A nanobody against a thioredoxin-like protein from Sharpea

Our target is a thioredoxin-like fold domain-containing protein from Sharpea: MKKITWFYMNGCPYCRNGEKAFDEILKEHPEYKAIPISKVDERKEVAFANAHDYYYVPTLYLDEEKAYECSPQDHFDDIKQHFEEVLKKAFE

Our starting binder is this nanobody: QLQLVESGGGLVQAGGSMRLSCAASRNIINILMGWHRQAPGKQRELVAKIFGEFKYYADSVKGRFTISRDNTKNTVYLQMNSLKVEDTAVYYCAAREMDTGDAYWGQGTQVTVSS

This is the structural model for those sequences.
Amino acid sequence: MKKITWFYMNGCPYCRNGEKAFDEILKEHPEYKAIPISKVDERKEVAFANAHDYYYVPTLYLDEEKAYECSPQDHFDDIKQHFEEVLKKAFE
Amino acid sequence: QLQLVESGGGLVQAGGSMRLSCAASRNIINILMGWHRQAPGKQRELVAKIFGEFKYYADSVKGRFTISRDNTKNTVYLQMNSLKVEDTAVYYCAAREMDTGDAYWGQGTQVTVSS
Repeated sequence: MKKITWFYMNGCPYCRNGEKAFDEILKEHPEYKAIPISKVDERKEVAFANAHDYYYVPTLYLDEEKAYECSPQDHFDDIKQHFEEVLKKAFE
Repeated sequence: QLQLVESGGGLVQAGGSMRLSCAASRNIINILMGWHRQAPGKQRELVAKIFGEFKYYADSVKGRFTISRDNTKNTVYLQMNSLKVEDTAVYYCAAREMDTGDAYWGQGTQVTVSS
């Protein structure tokens, strides 16, 4: 399985949608609990987060490659679809 | 709400230098500031970003471009040296609030590098 690195910040509505989407996906796919996920609070891990090629949160990396970066136009269903695609790729 | 105004773009010969400025309408201390660019027919890409003293550069510009800020003037700069024709793009200033994730964009400024 590939490792997911998940950049986020508290207080961001898109990040709250990411959390909700993740919870829903795990209910639908309990096997995805085995995926190694490192959540990174970009305000606490400033140097580490800032060394990565992203601008918006939530952002998901598969190993060392950016797999999804949230767009300001992404609604909950968009975020969930992208999270699910990334989790599926990590699990395969 | 946050307003961003870019300036400093124009025409420059390859090998030349140019400095872009982005004036913000309020304090930028807790704001992730960035420069993005979009060449014709390409997707917009992150060029550089700065938060606090931490800076990031895309590989394509590392060593040639320098991002900096002046918090007393609420202004972010992009110093572009050793310019190449492939640096030709519209350059956008961007801001993202680190408390809410709210994002703001400038109108863009054209940079054209002639051979």

The site on the target takes in the stretch from M9 to Y14, loop residues E42 and R43, a helix carrying V46, A47, N50 and A51, and a loop from H52 to V57. Numbering is sequential along each chain, with no antibody scheme. All structures and effects here come from computation, and none from experiment. We compare each variant with the template, the best design so far.

We begin with F54W and Y56M in the binder's CDR2, and predicted affinity falls. In the template, F54 rests on target V46, A47 and N50, while binder Y56 covers target A51, H52 and D53. The variant cannot be placed reliably, so we cannot tell which mutation is responsible.

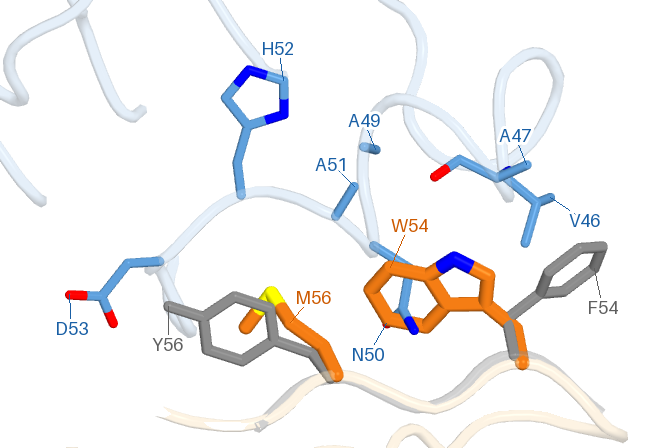
F54W and Y56M are overlaid on the template pose near target V46, N50 and H52, with old side chains gray, new ones orange and target residues blue. These views use one predicted model apiece and draw its polar contacts as dashes; the description keeps to bonds found in a majority of the models.

Pairing F54Y with E97D in CDR3 makes the modelled interaction stronger. The tyrosine keeps the phenylalanine's contacts with the target helix, including a backbone hydrogen bond to N50, and either acid at 97 only grazes target M9. Binder K49 also gains packing against target Y55. We cannot divide the credit, and both mutations enter the template.

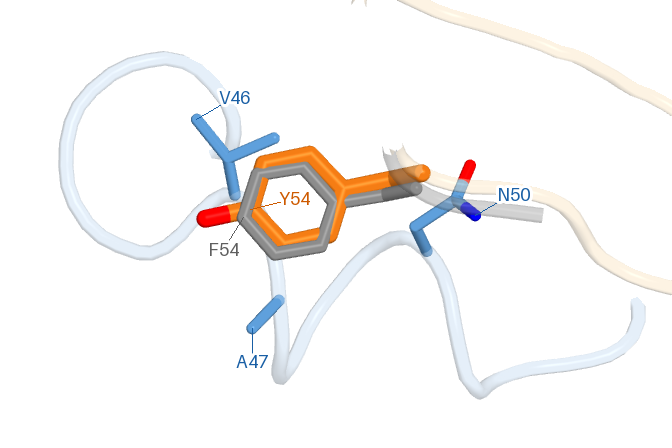
F54Y is shown beside target V46, A47 and N50.

With K49Y in CDR2 and T100S in CDR3, predicted affinity falls sharply. K49 lies against target N50 and Y55 and hydrogen-bonds to the backbone of target H52 and Y54, whereas T100 only skims the region around target C12. No dependable pose emerges. A rigid ring may be unable to replace the lysine's bonds, though neither mutation is tested alone.

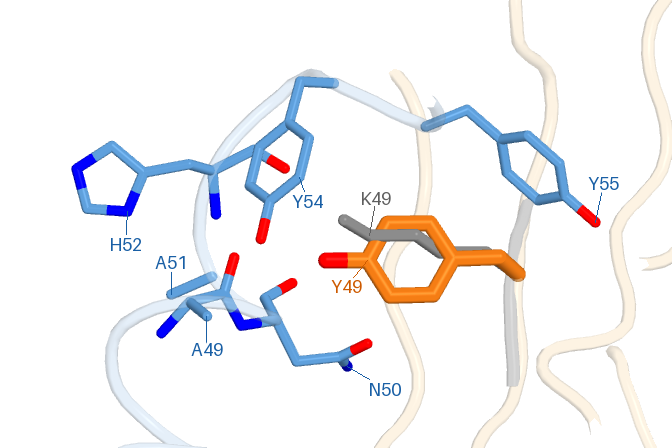
K49Y is overlaid on the template pose near target N50, H52, Y54 and Y55.

R96W, in CDR3, is predicted to destabilize the complex greatly. The arginine forms a salt bridge with target E42 and both packs against and hydrogen-bonds to target Y55. The variant's placement is uncertain, but tryptophan lacks the charge and flexible reach that this spot probably requires.

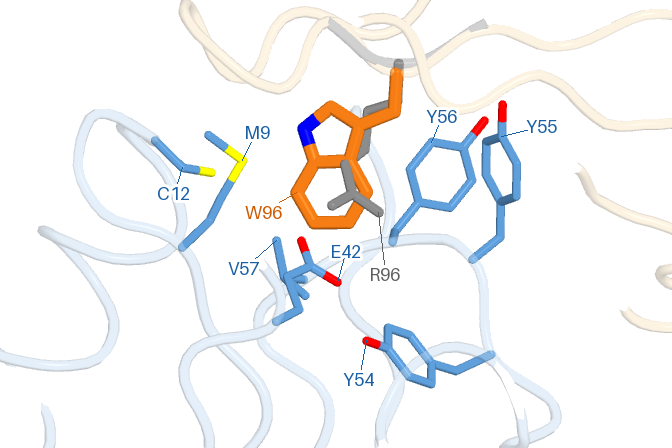
R96W is overlaid on the template pose near target E42, Y55 and Y56.

Next comes K55P in CDR2, and predicted affinity rises. The lysine's backbone hydrogen bond to target N50 gives way to a light touch, so the contacts do not explain the gain. Proline restricts the backbone and may favor a useful loop shape. We carry it forward.

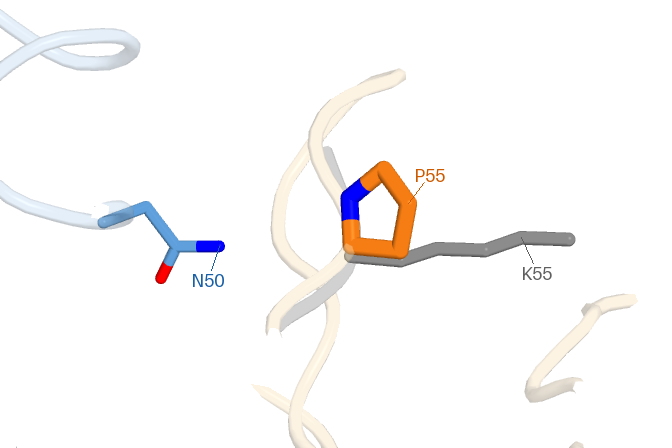
K55P is shown beside target N50.

The modelled interaction gets weaker with G101H in CDR3. Glycine hardly reaches target M9 and C12, while histidine packs against both, plus P13 and Y14. However, binder K49 loses its packing on target Y55. Added contact here may come at the price of fit elsewhere.

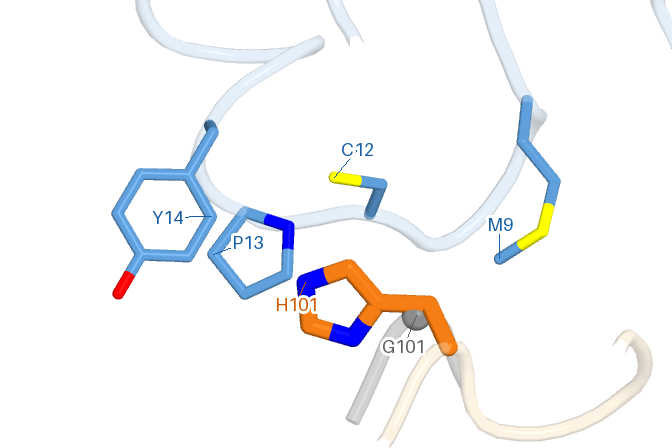
G101H is shown with target M9, C12, P13 and Y14.

Combining L32Y in CDR1 with I50Y in CDR2 lowers predicted affinity. L32 holds target Y55 through packing and a backbone hydrogen bond, but its replacement only brushes target N50, Y54 and Y55. Binder position 50 stays marginal to the interface. The ring at 32 may be too bulky, although the pair leaves that unproven.

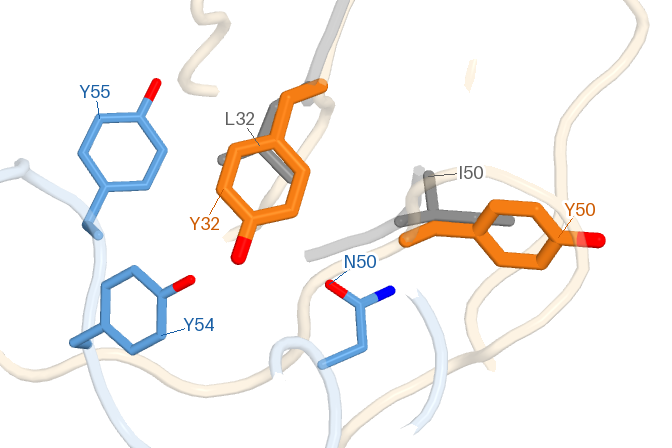
L32Y and I50Y are shown with target N50, Y54 and Y55.

A94Y together with G101H, both in CDR3, weakens the modelled interaction severely. The small A94 sits against target Y55 and makes a backbone hydrogen bond to it, and the variant has no trustworthy pose. Since G101H alone costs less, the tyrosine probably adds damage by crowding target Y55.

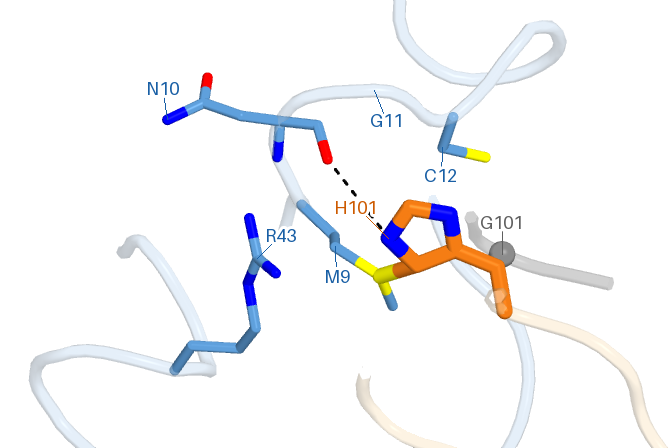
G101H is shown near target M9, C12 and R43.

G52L, in CDR2, is predicted to stabilize the complex. Glycine has no consistent partner here, while leucine reaches target V46. Covering that hydrophobic side chain on the helix plausibly explains the gain, and the leucine joins the template.

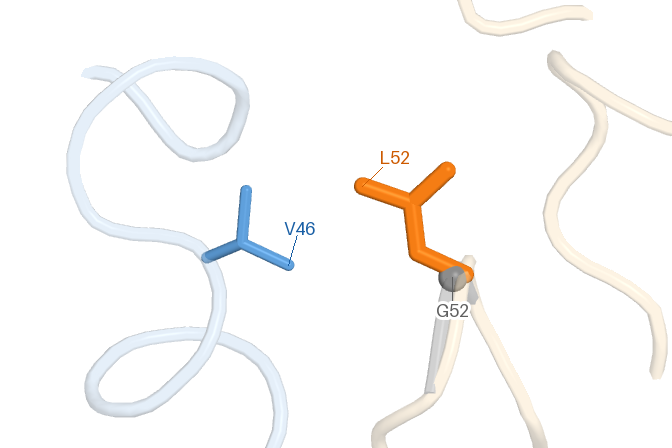
G52L is shown beside target V46.

With M98K in CDR3, predicted affinity drops steeply. Like methionine, lysine lies along target E42 and R43 with a backbone hydrogen bond to R43, and it even adds a salt bridge to E42. Binder Y54 gains packing on target N50, but binder R96 loses a backbone hydrogen bond to target Y55. Perhaps the new charge competes with that arginine for E42 and displaces it.

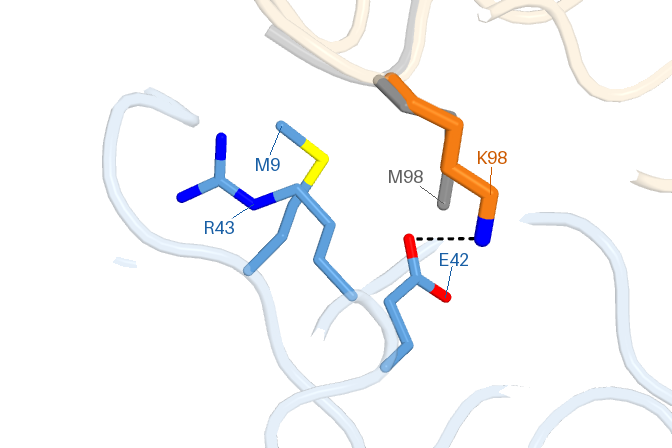
M98K is shown with target M9, E42 and R43.

Now take I31Y in CDR1 with D97T in CDR3: the modelled interaction gets stronger. Position 31 has no lasting target contact before or after, and 97 still just grazes target M9, so the effect seems indirect. Binder Y54 gains packing on target N50 and binder A103 on target Y56, while L52 loses its contact with target V46. The template takes both mutations.

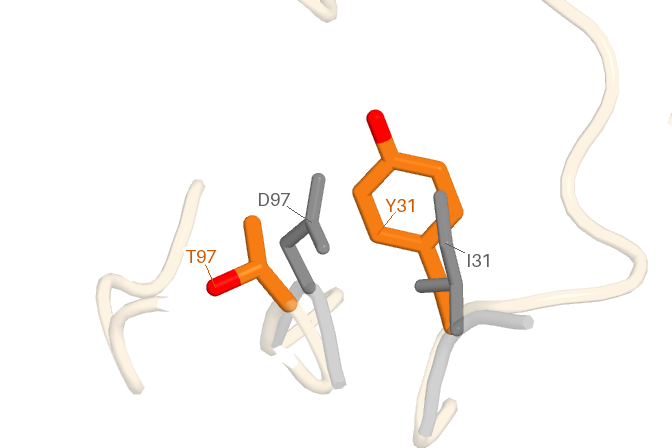
I31Y and D97T are shown with no target residue near enough to draw.

R96W with T97V is predicted to destabilize the complex heavily. In this template, R96 engages target E42, Y55 and Y56, while T97 is peripheral. The variant cannot be positioned with confidence. Given the result for R96W alone, losing the arginine is the likely cause.

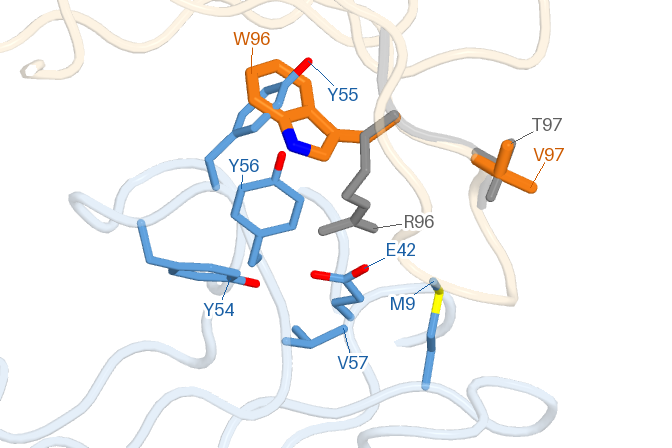
R96W and T97V are overlaid on the template pose near target M9, E42 and Y55.

G34K, in CDR1, brings a large fall in predicted affinity. The glycine sits at the edge of target Y55, and the variant yields no reliable pose. There is probably no room for a long, charged side chain beside that ring.

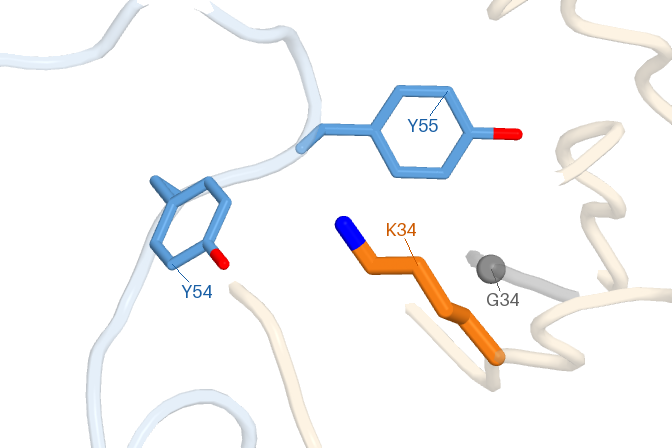
G34K is shown with target Y54 and Y55.

When the binder takes Y54E and D99E, the modelled interaction weakens. Glutamate at 54 keeps the packing on target V46 and A47 and the backbone bond to N50, but no longer packs against N50. In CDR3, position 99 trades a backbone-to-backbone hydrogen bond with target C12 for glancing contacts. Either loss could matter, even though binder M98 now reaches target M9.

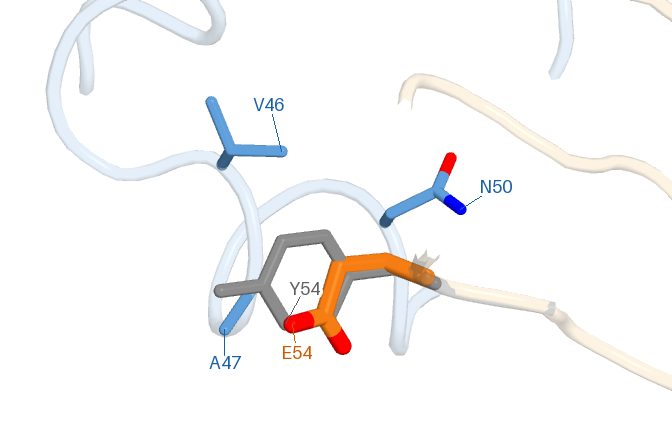
Y54E is shown beside target V46, A47 and N50.

Predicted affinity falls a long way with M98W and T100L in CDR3. Tryptophan keeps hold of target R43 but loses the methionine's packing on E42. Leucine gains packing on target P13, as does binder D102 on target Y14. These additions apparently fail to compensate, though we cannot separate the mutations.

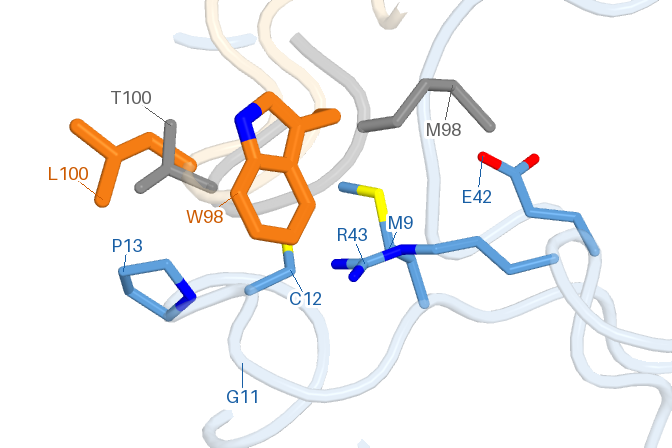
M98W and T100L are shown with target P13, E42 and R43.

F51W in CDR2 plus R96Y in CDR3 makes the modelled interaction much weaker. F51 leans on target V46 in the template, and the variant's arrangement is unresolved. Tyrosine cannot supply the arginine's salt bridge to target E42, which fits the earlier results at 96, but the larger ring at 51 may contribute.

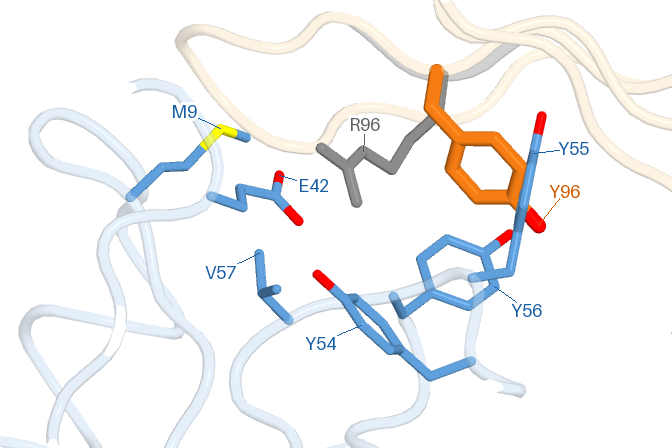
R96Y is overlaid on the template pose near target E42, Y55 and Y56.

The best design overall carries I31Y, G52L, F54Y, K55P and E97T relative to the start: QLQLVESGGGLVQAGGSMRLSCAASRNIINYLMGWHRQAPGKQRELVAKIFLEYPYYADSVKGRFTISRDNTKNTVYLQMNSLKVEDTAVYYCAARTMDTGDAYWGQGTQVTVSS

Its predicted affinity is far higher than the starting nanobody's, and its interface is modelled with confidence.

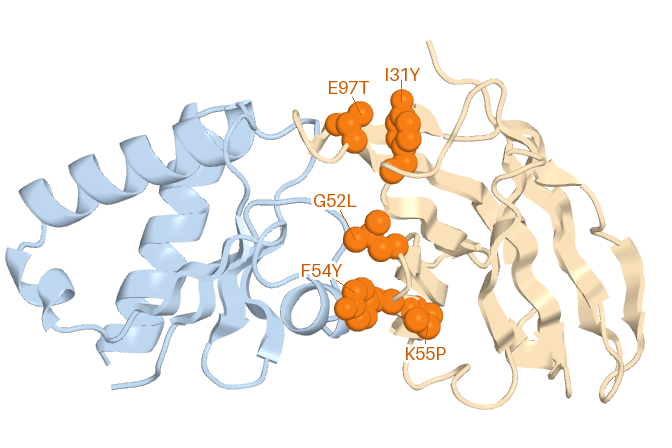
The final complex has the target in pale blue, the binder in pale orange and side chains that differ from the start as orange spheres.

So what does this target want? The predictions favor a binder that surrounds target Y55 with L32, H36, A94, A95 and R96, and meets target Y56 with A103 and W105. They favor arginine at 96 to pair with target E42, lysine at 49 to bond to the target's loop backbone, and a flexible, neutral methionine at 98. Along the target helix they favor aromatic residues at binder positions 51, 54 and 56, supported by leucine at 52 and proline at 55.

They argue against bulky replacements at binder positions 32, 34 and 94, aromatics at 49 or 96, and lysine or tryptophan at 98, although some of that evidence comes from paired mutations. Extra packing near target P13 and Y14 brings no predicted benefit in these variants, where it comes with lost contacts at target E42 or Y55.